# Shaping a minibinder for citrate lyase holo-[acyl-carrier protein] synthase

A phenylalanine projects from a helix of the target, citrate lyase holo-[acyl-carrier protein] synthase from a Myxococcales bacterium. Nearby lie a strand and several arginines, and a 77-residue minibinder is modelled against this surface. All structures and binding effects here are computed, and experiments might show something different.

Target: MSAVKDMHLLARVLAARERRAALRLAACAAFGDAFAIGELGLNVPGWPKLGRTWFVPFVRGLRALAPEIELRALIADDAGYWALLRGPGSPRAHKHRCCVIEEAAPWGRLLDFDWYAGGRKIDREQLGLEARRCWVCGGDPQDCLFELRHDLEQSRARARQLARSSRRSS

Starting binder: MRLVDKADKIVEDHSPEDRAVIRAFARVVERLPDERERRRLKRIAKHFEHDLDAIVPLLSIPLSDVLAALERIIDRN

The two are predicted to dock like this:
Amino acid sequence: MSAVKDMHLLARVLAARERRAALRLAACAAFGDAFAIGELGLNVPGWPKLGRTWFVPFVRGLRALAPEIELRALIADDAGYWALLRGPGSPRAHKHRCCVIEEAAPWGRLLDFDWYAGGRKIDREQLGLEARRCWVCGGDPQDCLFELRHDLEQSRARARQLARSSRRSS
Amino acid sequence: MRLVDKADKIVEDHSPEDRAVIRAFARVVERLPDERERRRLKRIAKHFEHDLDAIVPLLSIPLSDVLAALERIIDRN
Repeated sequence: MSAVKDMHLLARVLAARERRAALRLAACAAFGDAFAIGELGLNVPGWPKLGRTWFVPFVRGLRALAPEIELRALIADDAGYWALLRGPGSPRAHKHRCCVIEEAAPWGRLLDFDWYAGGRKIDREQLGLEARRCWVCGGDPQDCLFELRHDLEQSRARARQLARSSRRSS
Repeated sequence: MRLVDKADKIVEDHSPEDRAVIRAFARVVERLPDERERRRLKRIAKHFEHDLDAIVPLLSIPLSDVLAALERIIDRN
């Protein structure tokens, strides 16, 4: 029973991610010469990825965006909450600003902003920024992943604590 | 299928509070004017022989108006 439901859920998650990639690619093709294209998702371990706990930090992440940013798509599905963004000016500048948003408070670690130049994702290294740290222990996420230091329940419990702190922001 | 109907399918596995938030989100998204603007963009693209077979929902509502609707969901639920 559980394994069959897990296989169906994984198929829906894959389909959701493929749809998001298609929307992003289409936006880059249509507007990428004149606008920066970006996206906001959440780093939510495990499932479900929807509900109030995750909705609040998602909305707070949108609230932190500069007013000239346009919301081009807004989705909730098995992969969680997601938004497609469009902004004037440099994609690198938008990525940098969004990294600042992600770092402004501990719950910002749940935010996953990406911005694209020429259809290619801009990563933190390209901006001279440090890689993000594990939100469970503060260590190198690669070490945590390879050594299985934190199971899914531990990661999700910590993520819930972070998400709850976004409710108190004003 | 309407977004509210898709939300009803998803909420089967959620608490009553979470169901209310997911449904309210679906109602906000359903009212966004994406289909007409998407078709308009698609026609424009064809005029420039740049036919994007893409479903890119174009929102004509300022981010602040969408954000206000989403914030109200938080406040009500």

Each variant is compared with the parent, the best design so far. Substituted residues belong to the binder, and the partners they touch belong to the target.

## Helix 4 of the binder

What does Glu71→Asp do to a helix 4 residue that touches Val59 and forms salt bridges with Arg60 and Arg63? Predicted affinity decreases sharply, and no reliable pose emerges. Aspartate keeps the charge but is one methylene shorter, so it may lack the necessary reach.

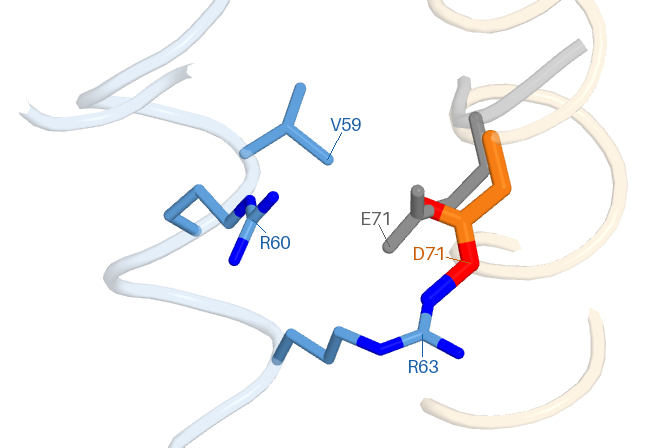
Glu71→Asp beside target Val59, Arg60 and Arg63, with the old side chain gray, the new one orange and the target blue. The close-ups each come from a single predicted structure, whose polar contacts are dashed; the text counts only contacts that most of the models share.

How does Ile74→Thr fare, where isoleucine rests against Phe55, Val56 and Val59 and its backbone hydrogen-bonds to Arg52? It is predicted to be strongly deleterious, leaving the binding mode uncertain. A smaller side chain with a hydroxyl probably covers this hydrophobic patch poorly.

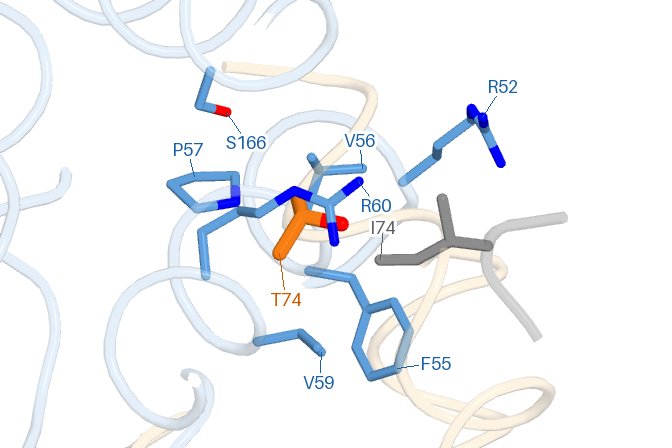
Ile74→Thr, overlaid on the parent's pose, near target Arg52, Phe55, Val56 and Val59.

## The binder's strand and its surroundings

What follows from Asp53→Asn, at a loop position with no steady target contact? Predicted affinity increases, and this variant becomes the parent. Asn53 touches Arg12, and binder Phe48 and Asp51 engage Arg19, although binder Ile10 leaves Leu50 and Leu58 leaves Arg72. Removing a negative charge near target Asp78 may help the loop settle.

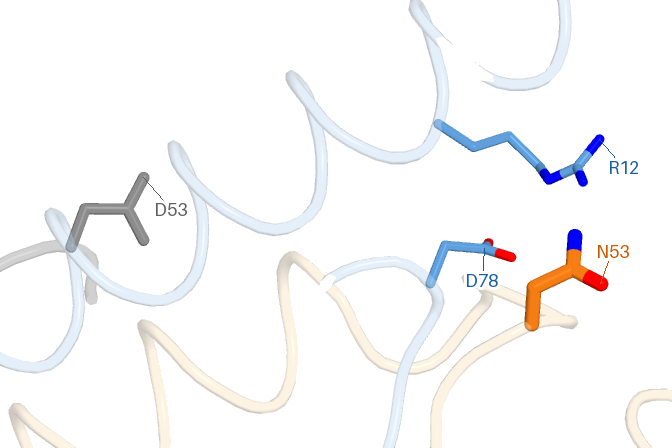
Asp53→Asn near target Arg12 and Asp78, with the old binder overlaid on the new pose.

Consider Ile44→Tyr/Pro57→Ala. Ile44 in helix 3 touches Ala22 and Leu23, while Pro57 in the strand touches Leu74 and shares a backbone hydrogen bond with it. What is the effect? The pair is predicted to be beneficial and is carried forward. Tyr44 reaches Ala26, Ala57 keeps the backbone bond, and binder Glu37 gains a salt bridge with Arg72. Tyrosine may cover the target helix better and alanine may suit a strand better, but their contributions cannot be separated.

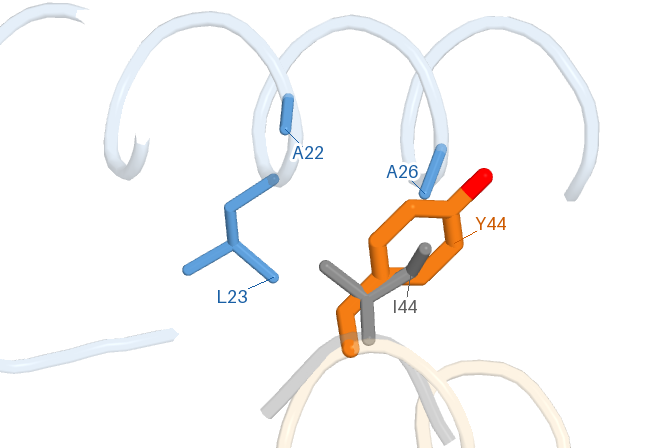
Ile44→Tyr beside target Ala22, Leu23 and Ala26.

What happens with Leu41→Val/Phe48→Tyr/Leu67→Met/Glu71→Asp? In the parent, Leu41 touches Ala26, Phe48 touches Arg19 and Ile75, Leu67 meets Leu62 and Arg63, and Glu71 meets Val59, Arg60 and Arg63. A large decrease in predicted affinity follows. Met67 keeps its partners, but Val41 loses steady contact, Tyr48 retains only Arg19, and Asp71 only its salt bridge with Arg63. Asp71 is a likely contributor, given its effect alone.

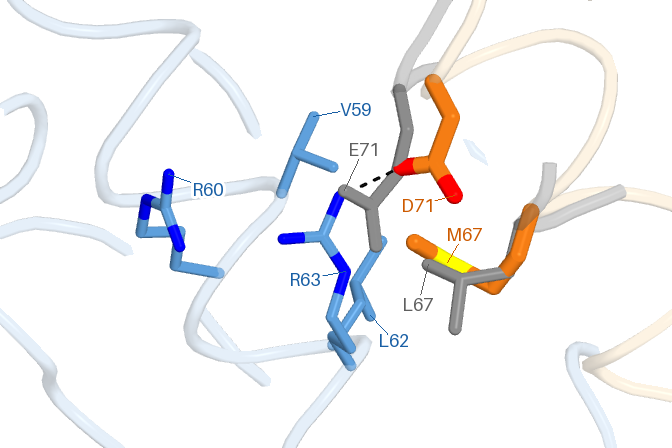
Leu67→Met and Glu71→Asp facing target Val59, Arg60, Leu62 and Arg63.

Leu59, just past the binder's strand, lies against Leu71, Arg72 and Ala73 and hydrogen-bonds to Arg72 through its backbone. What does Leu59→Ile do? In this parent it is predicted to be strongly deleterious, and the complex cannot be modelled with confidence. Branching closer to the backbone might fit poorly with the surrounding residues as they stand.

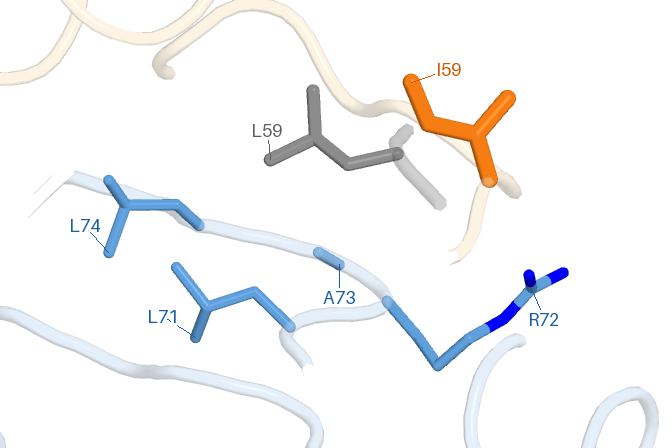
Leu59→Ile beside target Leu71, Arg72, Ala73 and Leu74.

## Loops and flanking helices

How does Asp51→Trp/Pro62→Glu compare, given that Asp51 forms a salt bridge with Arg19 and Pro62 only grazes Ile69 and Glu70? Predicted affinity decreases steeply, with no dependable pose. Tryptophan cannot form the salt bridge, and the new glutamate may be repelled by target Glu70, so either could be responsible.

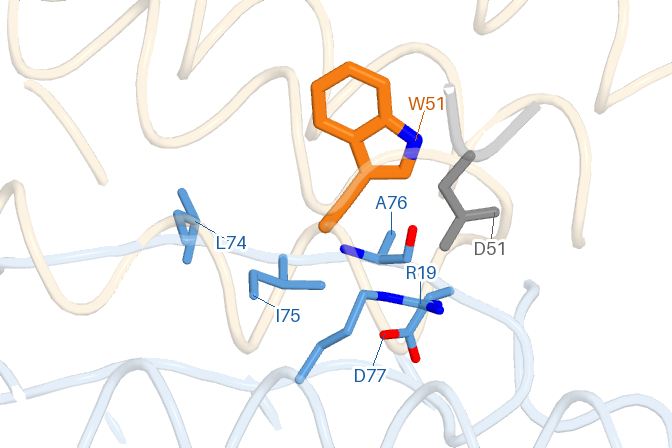
Asp51→Trp, overlaid on the parent's pose, near target Arg19, Ile75, Ala76 and Asp77.

Ile10 in helix 1 now just brushes Leu50 and Ala76, so what comes of Ile10→Ala? The substitution is predicted to be neutral, and the parent stays. Ala10 has no steady partner, and binder Asn53 loses Arg12. Both contacts appear to matter little.

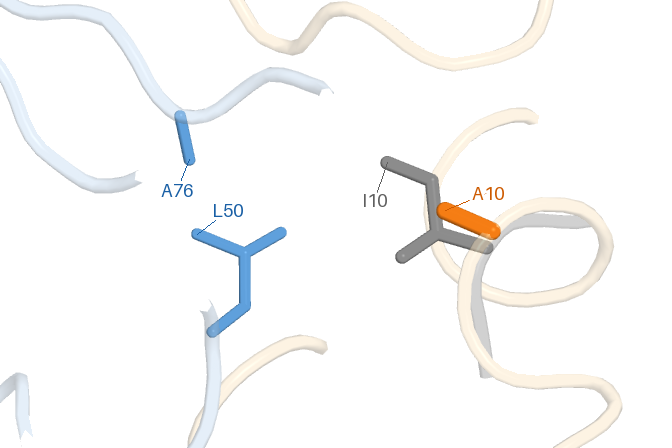
Ile10→Ala near target Leu50 and Ala76.

What about Leu59→Trp/Asn77→Tyr, which replaces the leucine against Leu71, Arg72 and Ala73 and the terminal asparagine whose backbone bonds to Arg52? This variant is predicted to be deleterious. Tyr77 keeps its bond. Trp59 touches Leu71 and Leu74 and stays paired with the Arg72 backbone, but loses the other contacts with Arg72 and Ala73. The ring may be too bulky here, though its effect is not isolated.

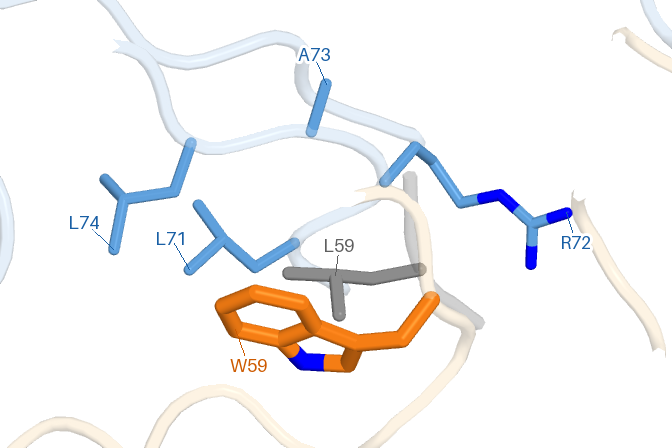
Leu59→Trp beside target Leu71, Arg72, Ala73 and Leu74.

Take His14→Val/Leu59→Tyr/Leu67→Asp/Leu70→Met. His14 touches Pro48, Leu59 lies along Leu71 to Ala73, Leu67 meets Leu62 and Arg63, and Leu70 meets Phe55 and Val59. How does the variant respond? Its predicted affinity decreases greatly, and its placement is uncertain. Another ring at binder position 59 and a charge at 67 are plausible causes, but neither can be singled out.

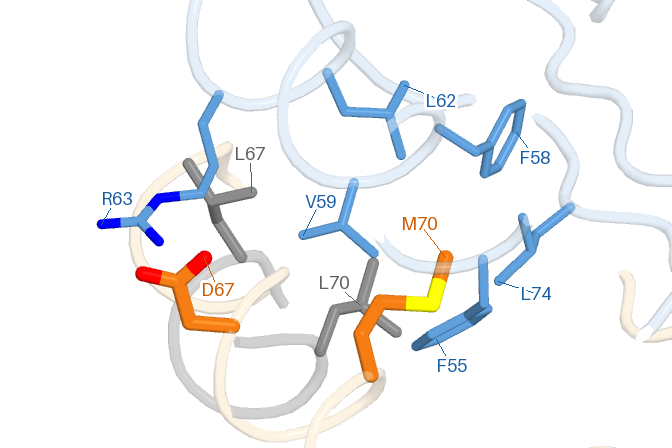
Leu70→Met and Leu67→Asp near target Phe55, Val59, Leu62 and Arg63.

What results from Arg40→Glu/Phe48→Ala/Ile55→Leu/Leu59→Ile? Arg40 touches Phe31, Phe48 touches Arg19 and Ile75, Ile55 pairs with the Ala76 backbone, and Leu59 lies along Leu71 to Ala73. The combination is predicted to be beneficial and becomes the parent. Glu40 adds contact with Ala30, Leu55 now also rests against Ala76, and Ala48 only skims Arg19. Ile59 keeps Leu71 and Arg72, while binder Ser60 gains Arg72 and Leu63 gains Leu71. Since Leu59→Ile alone is predicted to be strongly deleterious, its effect seems to depend on the accompanying substitutions, perhaps through a shift in how the strand sits.

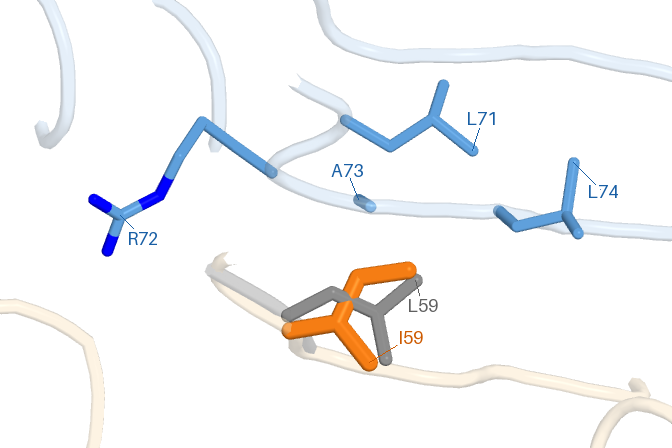
Leu59→Ile, one of the combined substitutions, beside target Leu71, Arg72, Ala73 and Leu74.

## The strand and helices 2 and 4

With Leu58 touching Leu23, and Glu71 touching Val59 and salt-bridged to Arg63, what does Leu58→Met/Glu71→Arg bring? It is predicted to be highly deleterious, yielding no trustworthy pose. Charge reversal beside the target's arginines is the likelier explanation, although methionine is not tested separately.

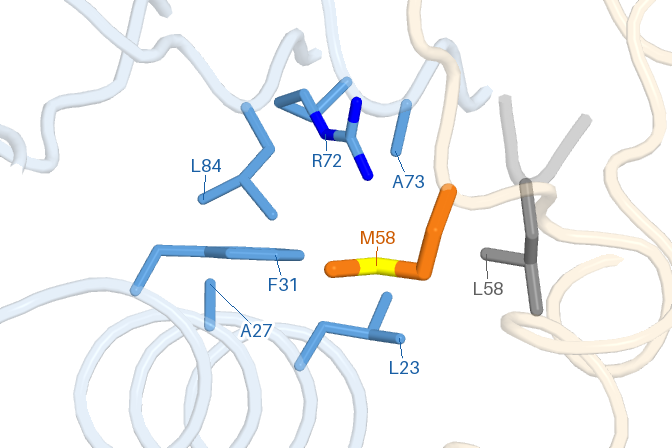
Leu58→Met near target Leu23, Phe31, Arg72 and Ala73.

Ile22 in helix 2 contacts Leu50, while Leu63 nestles among Leu62, Leu65 and Leu71 and bonds to the Ile69 backbone. How does Ile22→Glu/Leu63→Phe fare? Predicted affinity decreases markedly, and the model finds no convincing arrangement. Glutamate may be costly to bury against leucine, and phenylalanine may crowd the leucine cluster.

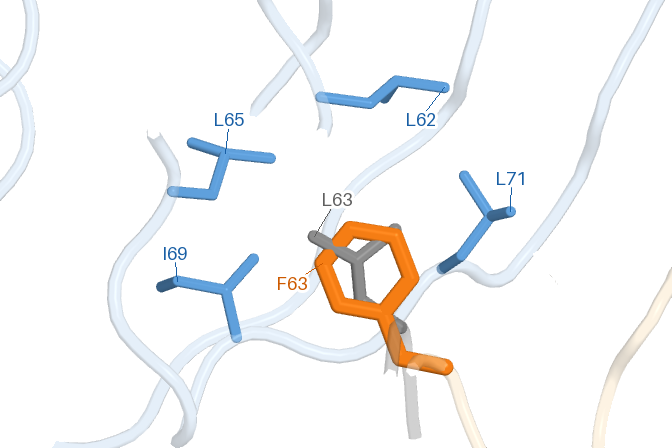
Leu63→Phe among target Leu62, Leu65, Ile69 and Leu71.

What is the effect of Ile59→Met/Ile74→Gln, which replaces one isoleucine against Leu71 and Arg72 and another against Phe55, Val56 and Val59? The pair is predicted to be severely deleterious, with the pose left in doubt. Glutamine, like threonine, puts a polar group at binder position 74 and may suit that patch poorly, though Met59 could contribute.

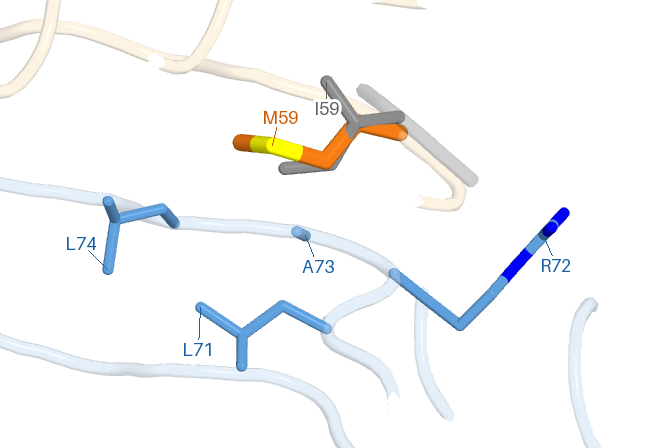
Ile59→Met beside target Leu71, Arg72, Ala73 and Leu74.

Where Val21 in helix 2 touches Arg52 and Phe55, what does Val21→Leu change? Predicted affinity is essentially unchanged, so the parent is retained. Leucine keeps both partners, while binder Glu17 loses its side-by-side contact with Arg52. There seems to be room for either aliphatic residue.

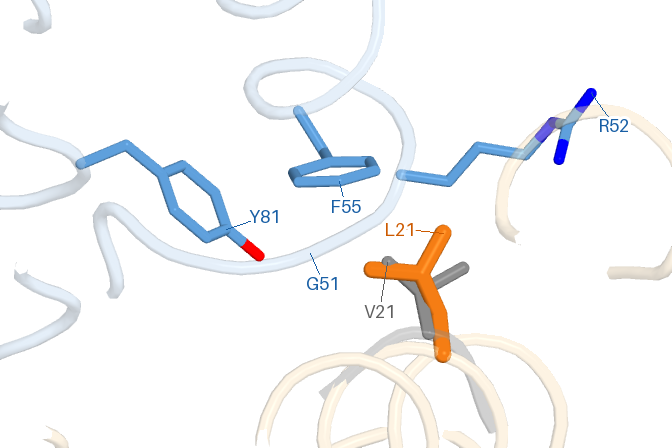
Val21→Leu near target Gly51, Arg52, Phe55 and Tyr81.

How does the strand respond to Leu58→Pro, at the residue that contacts Leu23? Predicted affinity decreases. Pro58 loses Leu23 and only brushes Arg72 and Ala73, and binder Ser60 lets go of Arg72. Proline probably gives up hydrophobic contact while constraining the strand.

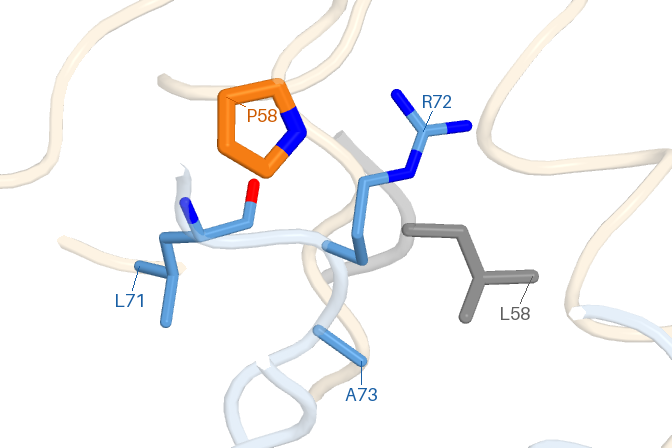
Leu58→Pro near target Leu71, Arg72 and Ala73, with the old binder overlaid on the new pose.

Leu67 in helix 4 lies against Arg63, so what does Leu67→Glu do? It is predicted to be strongly deleterious. Glu67 keeps that contact and even adds a salt bridge with Arg63, so the contacts do not explain the result. Leucine may be needed to shield the nearby hydrophobic surface.

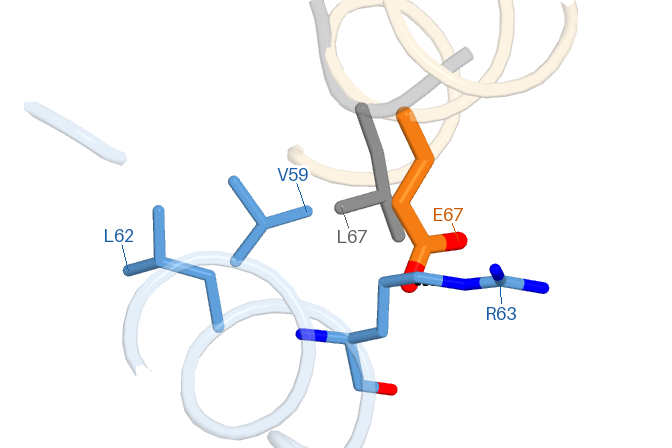
Leu67→Glu beside target Val59, Leu62 and Arg63.

## The whole interface

The best design carries Arg40→Glu/Ile44→Tyr/Phe48→Ala/Asp53→Asn/Ile55→Leu/Pro57→Ala/Leu59→Ile. Its predicted affinity is far higher than that of the starting binder, and its interface is modelled with confidence.

Final binder: MRLVDKADKIVEDHSPEDRAVIRAFARVVERLPDERERRELKRYAKHAEHDLNALVALISIPLSDVLAALERIIDRN

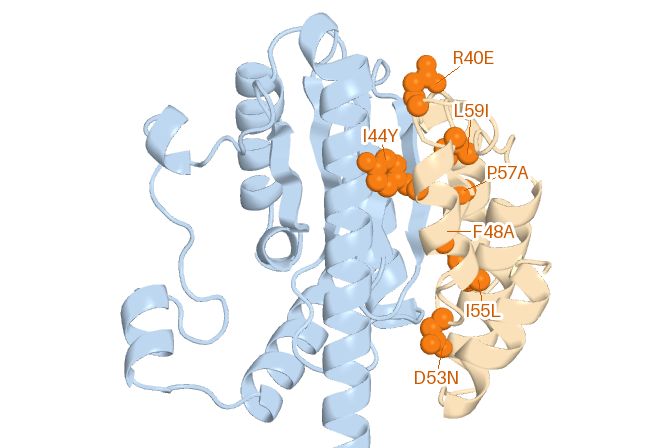
The final complex, with the target pale blue, the binder pale orange and side chains that differ from the start as orange spheres.

The predictions favor a hydrophobic face over target Phe55, Val56 and Val59, supplied by binder Leu70, Ile73 and Ile74, with Phe25 and either valine or leucine at 21 alongside. Near target Arg63, they favor leucine at binder position 67 and a full-length glutamate at 71. Binder Leu63 sits in the target's leucine cluster, and Asp51 pairs with target Arg19, though neither is tested alone.

They also favor backbone pairing with the target strand from Leu71 to Ala76. The best design achieves this with leucine at binder positions 55 and 58, alanine at 57 and isoleucine at 59, the last favored only together with other substitutions. It also has a neutral asparagine at 53 and Tyr44 over the target helix around Leu23.

On these predictions, the binder should avoid polar side chains at 74, aspartate or arginine at 71, acidic residues at 67, proline at 58 and probably aromatic rings at 59.